DhaK nanobody: interface edits, round by round

The target was the dihydroxyacetone kinase subunit DhaK from Riemerella anatipestifer, and the binder was a nanobody; residues in both are numbered sequentially along the chains shown.

Target sequence: MKKIINTPESFVVEMCQGMAKAHPELEFVEKYKIIKKKEINQEKVTLISGGGSGHEPAHAGFVGNGMLDAAVCGDIFASPSQIQVFNALKLTQSKKGTLMIVKNYSGDLMNFNDAASLAKDEGIQSRGRLCS

Starting nanobody, the first reference: QVKLQQSGGGLVQPGGSLRLSCAASESLSSFYIMGWYRQAPGNQRELVATIFSDGGLLYADSVKGRFTISRDNAKNTVYLQMNNLEPGDTAVYYCNLKERIGPGETASYWGQGTQVTVSS

All structures and all effects on binding described here were computed with a predictive model, and none were measured.

Round 1. The edit was Tyr32 to Asp, in CDR1 of the binder, and it was predicted to be strongly beneficial, so it was carried into the reference. Tyr32 had rested its ring against Asp114, on a target helix. Asp32 made no lasting contact with the target. The changes appeared elsewhere: the binder's Arg45 added a salt bridge with Asp121, Leu47 reached Leu118, and Asp61 formed a hydrogen bond with the target's own Tyr32. The new side chain's own contacts don't explain the gain, which may have come through these neighbors.

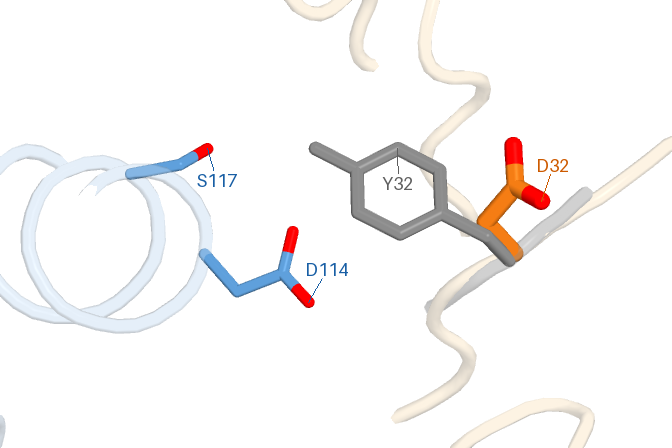
Close-up of Tyr32 to Asp, with the old side chain in gray, the new one in orange, and the target's Asp114 and Ser117 in blue. Each close-up shows one of several predicted models, with close polar atoms joined by dashes; the text counts only contacts that most of the models share.

Round 2. Leu58, in CDR2, was changed to Ile, an edit predicted to be neutral; the reference stayed as it was. Leu58 had sat against Ile83 and Phe86 on a target helix. Ile58 kept Ile83 but exchanged Phe86 for Gln82. Nearby, Phe52 shifted from Leu118 to Asp114, Arg45 lost its salt bridge with Asp121, and Leu47 no longer packed against Glu122. Ile and Leu are both hydrophobic and equal in size, which probably explains why so little changed overall.

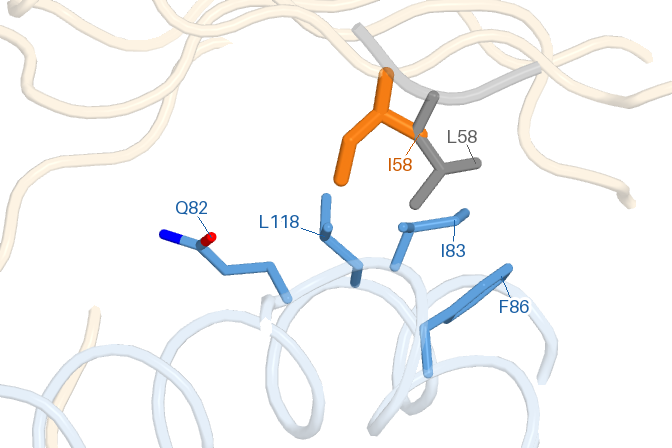
Close-up of Leu58 to Ile, with the target's Gln82, Ile83, Phe86 and Leu118.

Round 3. The same residue of the reference, Leu58, was changed to Ser. This was expected to reduce affinity greatly, and the edit was dropped. Where Leu58 had covered Ile83 and Phe86, Ser58 held on to neither. The disturbance spread: Arg45 lost both its hydrogen bond to the backbone of Asp121 and its salt bridge with that residue, while Asp32 came close to Asp114, which has the same negative charge. Ser is small and polar, so it was probably a poor substitute for Leu beside a hydrophobic patch.

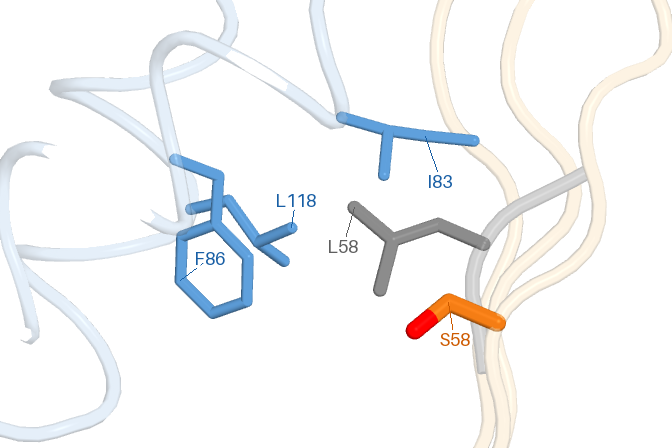
Close-up of Leu58 to Ser, with the target's Ile83, Phe86 and Leu118.

Round 4. Three edits were made together: Gly56 to Lys and Leu58 to Ile in CDR2, and Thr106 to Ile in CDR3. The combination outperformed the reference in silico by a plain margin and replaced it. Gly56 had touched nothing on the target, whereas Lys56 formed a hydrogen bond with Gln82. Ile58 again lay against Gln82 and Ile83. Thr106 had made only slight contact with Ser117, while Ile106 packed against both Asn113 and Ser117. Leu58 to Ile had been neutral by itself in round 2, so the gain probably owed more to the other two edits or to the combination, but the round could not separate them.

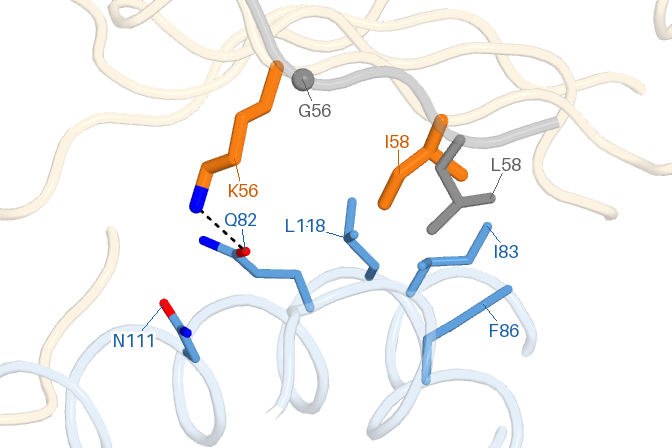
Close-up of Leu58 to Ile and Gly56 to Lys, with the target's Gln82, Ile83, Phe86, Asn111 and Leu118.

Round 5. Lys98, in CDR3, was changed to Tyr, and the variant was predicted to bind much worse. The reference was kept. Lys98 had been doing several jobs at once: a salt bridge with Asp121, plus a hydrogen bond and packing with Ser117. The model could not place Tyr98 reliably, so its contacts can't be read. The likeliest reason for the loss is charge, since Tyr has no positive group to pair with Asp121.

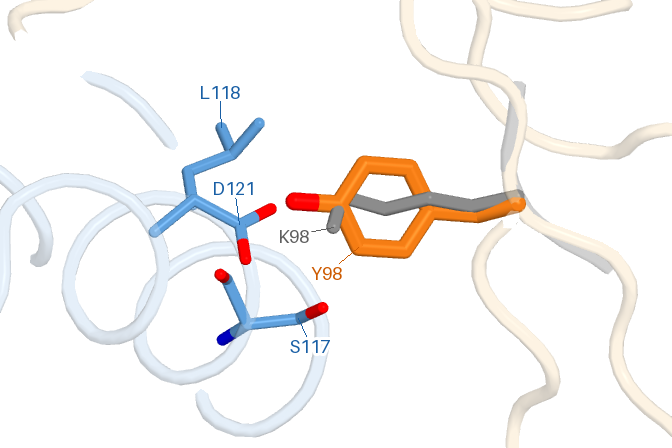
Close-up of Lys98 to Tyr, laid onto the earlier design's pose, with the target's Ser117, Leu118 and Asp121.

Round 6. Ile58 to Thr, in CDR2, was predicted to be neutral, and the reference did not change. Ile58 had packed against Gln82 and Ile83; Thr58 kept only Ile83. Around it, Phe52 moved from Asp114 to Leu118 and Lys98 also gained contact with Leu118, while Tyr37 lost its hydrogen bond to Asp121 and Gln44 its packing on Glu122. Thr is more polar than Ile but still carries a methyl group, which may have been enough to hold the contact with Ile83.

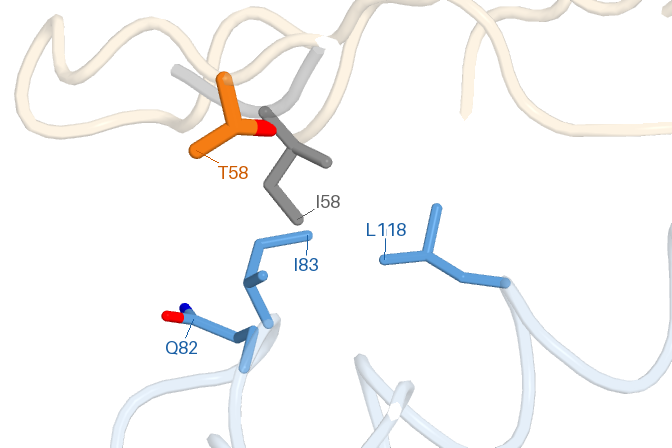
Close-up of Ile58 to Thr, with the target's Gln82, Ile83 and Leu118.

Round 7. The edit was Phe52 to Leu, in CDR2. It was predicted to diminish binding, and the reference stood. The ring of Phe52 had bridged two target residues, Gln82 and Asp114. Leu52 still packed against Gln82 but no longer against Asp114, and the neighboring Lys56 lost its hydrogen bond to Gln82. Both side chains are hydrophobic, so the loss probably reflects the smaller, non-aromatic shape of Leu, which covered less of the target.

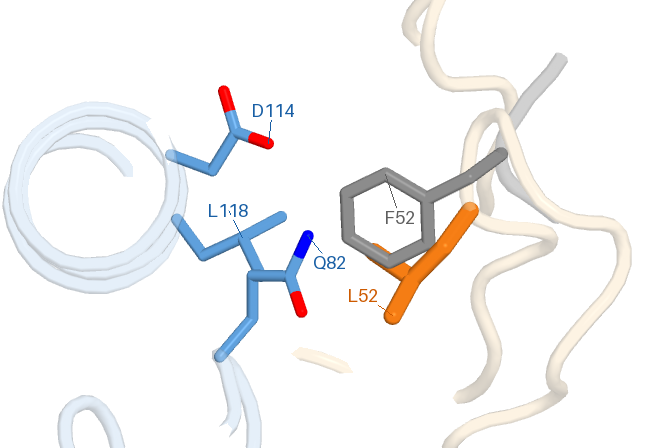
Close-up of Phe52 to Leu, with the target's Gln82, Asp114 and Leu118.

Round 8. Ile106, in CDR3, was returned to Thr, and binding was predicted to stay about the same. The reference kept Ile106. That side chain had packed against Asn113 and Ser117; Thr106 kept Ser117 alone. Two hydrogen bonds also disappeared, one from Tyr37 to Asp121 and one from Lys98 to Ser117. The contacts suggest a loss that the prediction did not show. One possible reading is that this spot, facing polar Asn113 and Ser117, gains little from a purely hydrophobic side chain.

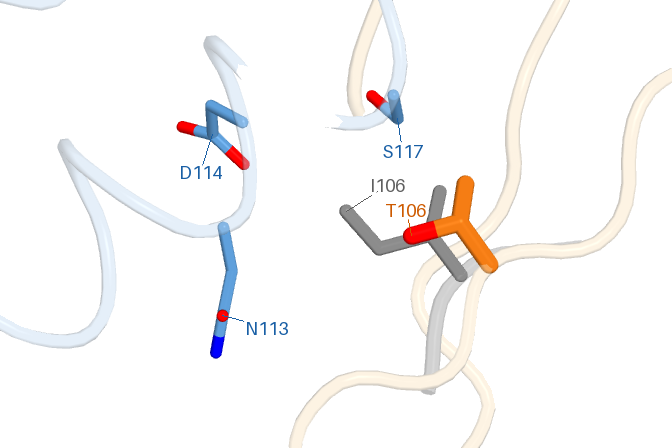
Close-up of Ile106 to Thr, with the target's Asn113, Asp114 and Ser117.

Round 9. Ser108 to Arg, also in CDR3, was predicted to be neutral and was not adopted. Ser108 had made only marginal contact with Asp121. Arg108 formed a salt bridge with that residue, but it also lay against Lys120, which is positively charged too. Lys98 picked up packing on Leu118, and Tyr37 lost its hydrogen bond to Asp121. Attraction to Asp121 and repulsion from Lys120 may have roughly cancelled.

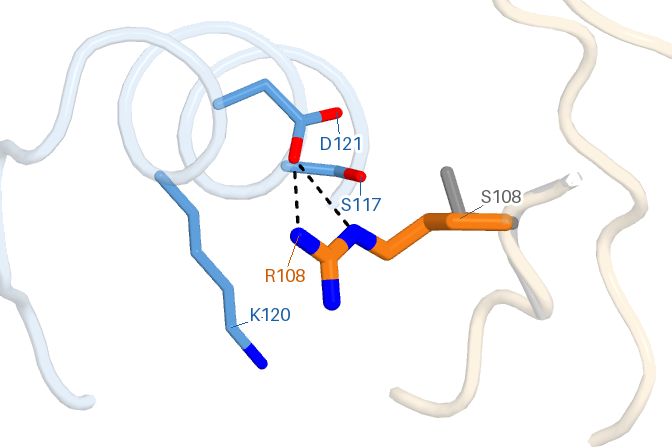
Close-up of Ser108 to Arg, with the target's Ser117, Lys120 and Asp121.

Round 10. Three edits were combined: Ile33 to Arg in CDR1, with Arg100 to Ala and Gly104 to Asp in CDR3. Together they were predicted to be strongly deleterious, and the reference was retained. Ile33 had packed against Asp114. Arg100 had paired with the same Asp114 through a salt bridge and packed against Met110, while Gly104 had only grazed Asn113. None of the three new side chains was placed reliably. Losing the positive charge at position 100 may have contributed, but the round could not divide the blame.

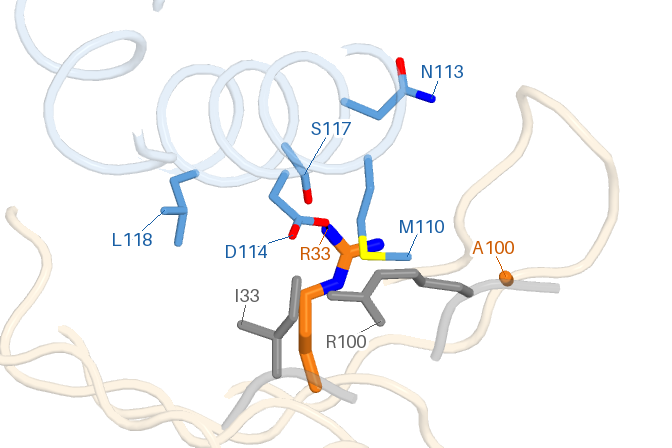
Close-up of Ile33 to Arg and Arg100 to Ala, with the target's Met110, Asn113, Asp114, Ser117 and Leu118.

Round 11. Arg100 to Leu was tried alone in the reference. It underperformed in silico by a wide margin and was rejected. Arg100 had combined a salt bridge with Asp114 and packing on Met110; Leu100 kept no lasting contact with either. Farther away, Tyr37 lost its hydrogen bond to the backbone of Leu118, Gln44 its packing on Glu122, and Lys56 its hydrogen bond to Gln82. Leu is hydrophobic but uncharged, so the missing partner for Asp114 is the probable cause.

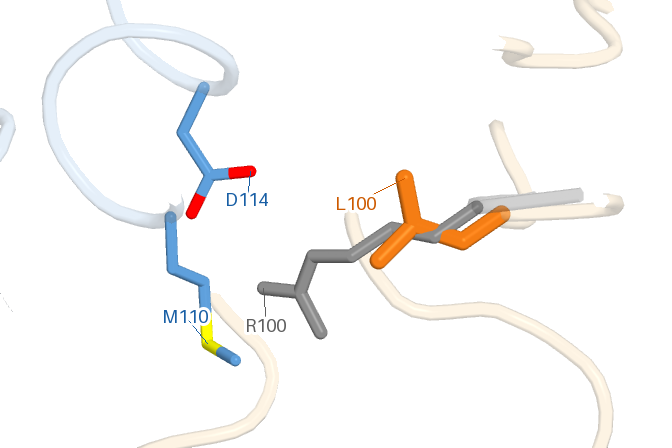
Close-up of Arg100 to Leu, with the target's Met110 and Asp114.

Round 12. Lys98 to His was predicted to bind much worse than the reference, which remained in place. Again, the side chain being replaced held a salt bridge with Asp121 and a hydrogen bond with Ser117, and again the new one could not be positioned with confidence. His is shorter than Lys and mostly uncharged at neutral pH, so it was probably a weak replacement for a full positive charge facing Asp121.

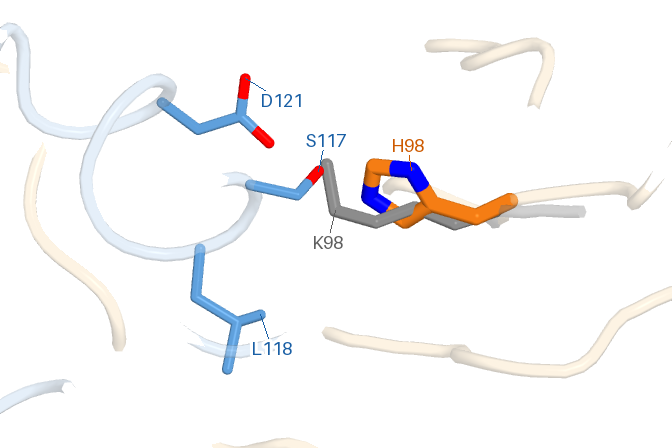
Close-up of Lys98 to His, laid onto the earlier design's pose, with the target's Ser117, Leu118 and Asp121.

Round 13. Another triple edit joined Lys56 to Thr in CDR2 with Arg100 to Leu and Gly104 to Leu in CDR3. It was expected to reduce affinity severely, and none of it was kept. In the reference, Lys56 hydrogen-bonded to Gln82, Arg100 paired with Asp114, and Gly104 made slight contact with Asn113. The positions of all three replacements were uncertain. Arg100 to Leu had been strongly deleterious alone in round 11, so loss of that charge probably accounts for much of the result; what the other two edits added is unknown.

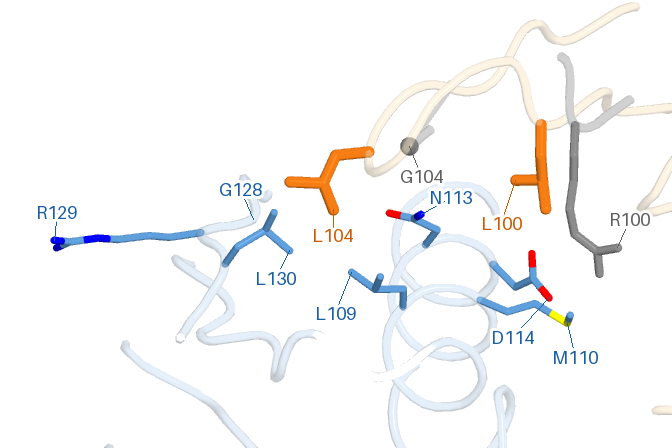
Close-up of Gly104 to Leu and Arg100 to Leu, with target residues including Met110, Asn113, Asp114 and Arg129.

Round 14. Ile58 to Tyr put an aromatic ring at this CDR2 position. The effect was predicted to be neutral, and the reference was unchanged. Ile58 had packed against Gln82 and Ile83, whereas Tyr58 packed against Ile83 and Phe86. Phe52 left Asp114 for Ile83 and Leu118, and Tyr37 gave up its hydrogen bond to Asp121 but packed against Glu122. The larger ring probably gained and lost contacts in similar measure.

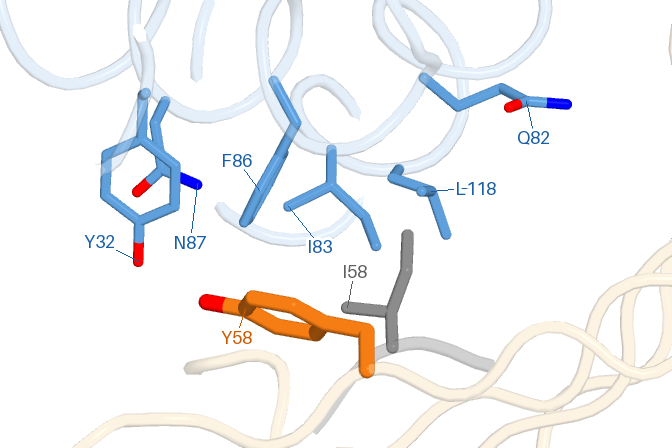
Close-up of Ile58 to Tyr, with target residues including Gln82, Ile83, Phe86 and Leu118.

Round 15. Phe52 to Met and Ile58 to Phe, both in CDR2, were combined with Lys98 to Arg in CDR3. The set was predicted to diminish binding, and the reference held. Met52 kept Gln82 and gained Ile83 but lost Asp114. Phe58 packed against Ile83 and Phe86. Arg98 preserved the salt bridge with Asp121 and the hydrogen bond with Ser117, adding another to the backbone of Ser117. Lys56 lost its bond to Gln82, and Tyr37 lost its bond to Asp121. With the charge at position 98 intact, the loss of the Phe52 ring is one candidate cause, though the edits were not tested separately here.

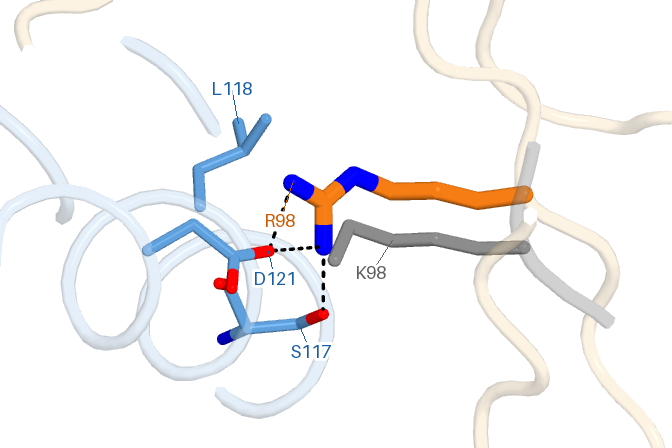
Close-up of Lys98 to Arg, with the target's Ser117, Leu118 and Asp121.

Round 16. Lys98 to Gly removed the side chain altogether, and the edit was predicted to be strongly deleterious. The reference kept Lys98, with its links to Asp121 and Ser117. Gly98 was not placed with confidence, but with no side chain it could not have formed a salt bridge. That absence is the simplest explanation for the predicted loss.

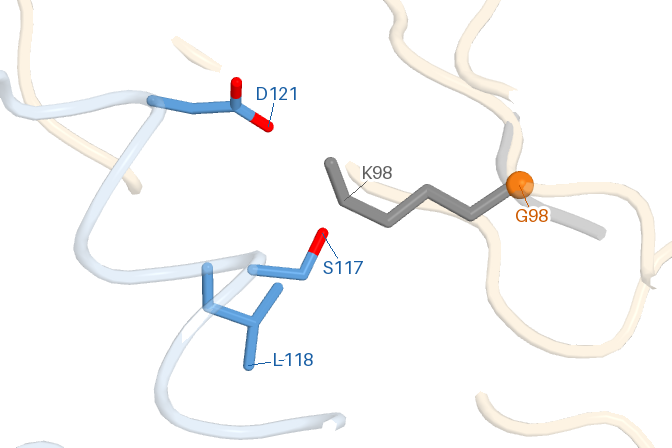
Close-up of Lys98 to Gly, laid onto the earlier design's pose, with the target's Ser117, Leu118 and Asp121.

Round 17. Ile33 to Arg, one of the edits combined in round 10, was now tested alone. It was predicted to bind far worse than the reference and was discarded. Ile33 had simply packed against Asp114. Arg33 formed a salt bridge with Asp114 and hydrogen bonds with that residue's backbone and with Ser117, which looks favorable on its face. Meanwhile, Tyr37 lost its bond to the backbone of Leu118, Gln44 its packing on Glu122, and Phe52 its packing on Asp114. Arg is much larger than Ile, and making room for it may have cost more than the new bonds returned.

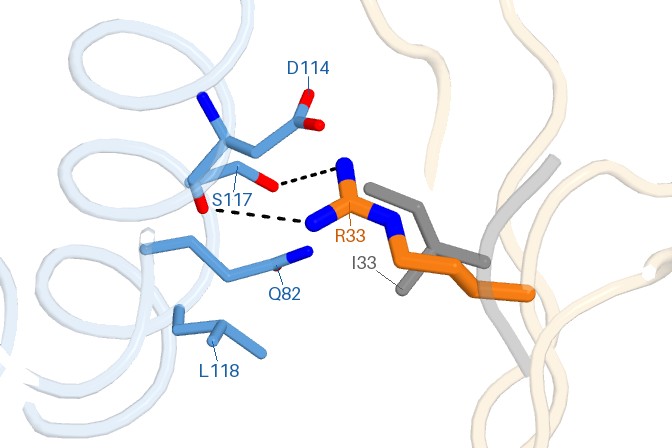
Close-up of Ile33 to Arg, with the target's Gln82, Asp114, Ser117 and Leu118.

Round 18. Phe52 to Ser was predicted to be strongly deleterious, and the reference was left alone. Phe52 had packed against Gln82 and Asp114, but Ser52 made only a faint contact with Gln82. The hydrogen bonds from Lys56 to Gln82 and from Tyr37 to Asp121 were lost as well, along with the packing of Gln44 on Glu122. Ser is far smaller than Phe and has no ring, so it probably left much of this surface uncovered.

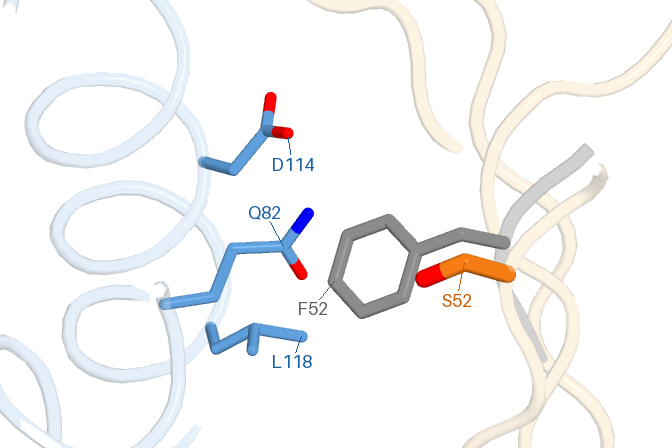
Close-up of Phe52 to Ser, with the target's Gln82, Asp114 and Leu118.

The best design overall was the round 4 reference, which carried Tyr32 to Asp, Gly56 to Lys, Leu58 to Ile and Thr106 to Ile. It was predicted to bind far better than the starting nanobody, with moderate confidence in the modelled interface.

Final nanobody: QVKLQQSGGGLVQPGGSLRLSCAASESLSSFDIMGWYRQAPGNQRELVATIFSDGKLIYADSVKGRFTISRDNAKNTVYLQMNNLEPGDTAVYYCNLKERIGPGEIASYWGQGTQVTVSS

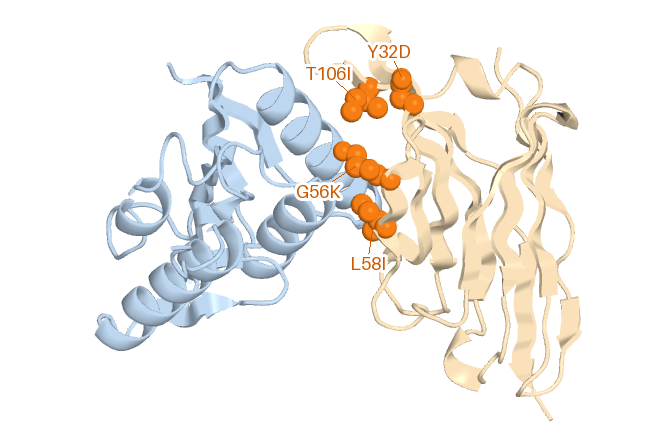
The whole final complex, with the target in pale blue, the binder in pale orange, and the side chains that differ from the start as orange spheres.

What this target wants from a binder

The predictions favor two positive charges in CDR3 facing the target's acidic helical residues. At position 98, Lys opposite Asp121 was the best choice tried: Tyr, His and Gly were all strongly deleterious, while Arg kept the salt bridge but was tested only within a losing combination. At position 100, Arg opposite Asp114 was equally hard to replace, since Leu alone was strongly deleterious. More charge was not automatically better, however. Arg108 was neutral beside Lys120, and Arg33 was strongly deleterious despite its new salt bridge, so the predictions favor keeping the compact, hydrophobic Ile at position 33.

In CDR2, they favor a large aromatic side chain at position 52, where Phe spans Gln82 and Asp114. Leu was worse and Ser much worse; Met also lost contact with Asp114, but only as part of a combination. Position 58 was more forgiving: Leu, Ile, Thr and Tyr were predicted to be roughly equivalent, and all touched Ile83. Ser, which did not, was strongly deleterious in the earlier reference, so a side chain able to reach Ile83 seems to be the requirement.

Some lessons remain open. Asp at position 32 was strongly favored, though its own contacts don't show why. Lys at position 56 reaches Gln82 and is a plausible contributor to the round 4 gain, but it was never tested alone. Ile and Thr at position 106 were nearly interchangeable in the final design. Gly104 was changed only within combinations that failed in the predictions, so its own role is unknown. Overall, the predictions favor keeping Lys98, Arg100, Phe52 and Ile33, and avoiding small or uncharged replacements at the two charged CDR3 positions, loss of the ring at position 52, and a bulky charged residue at position 33.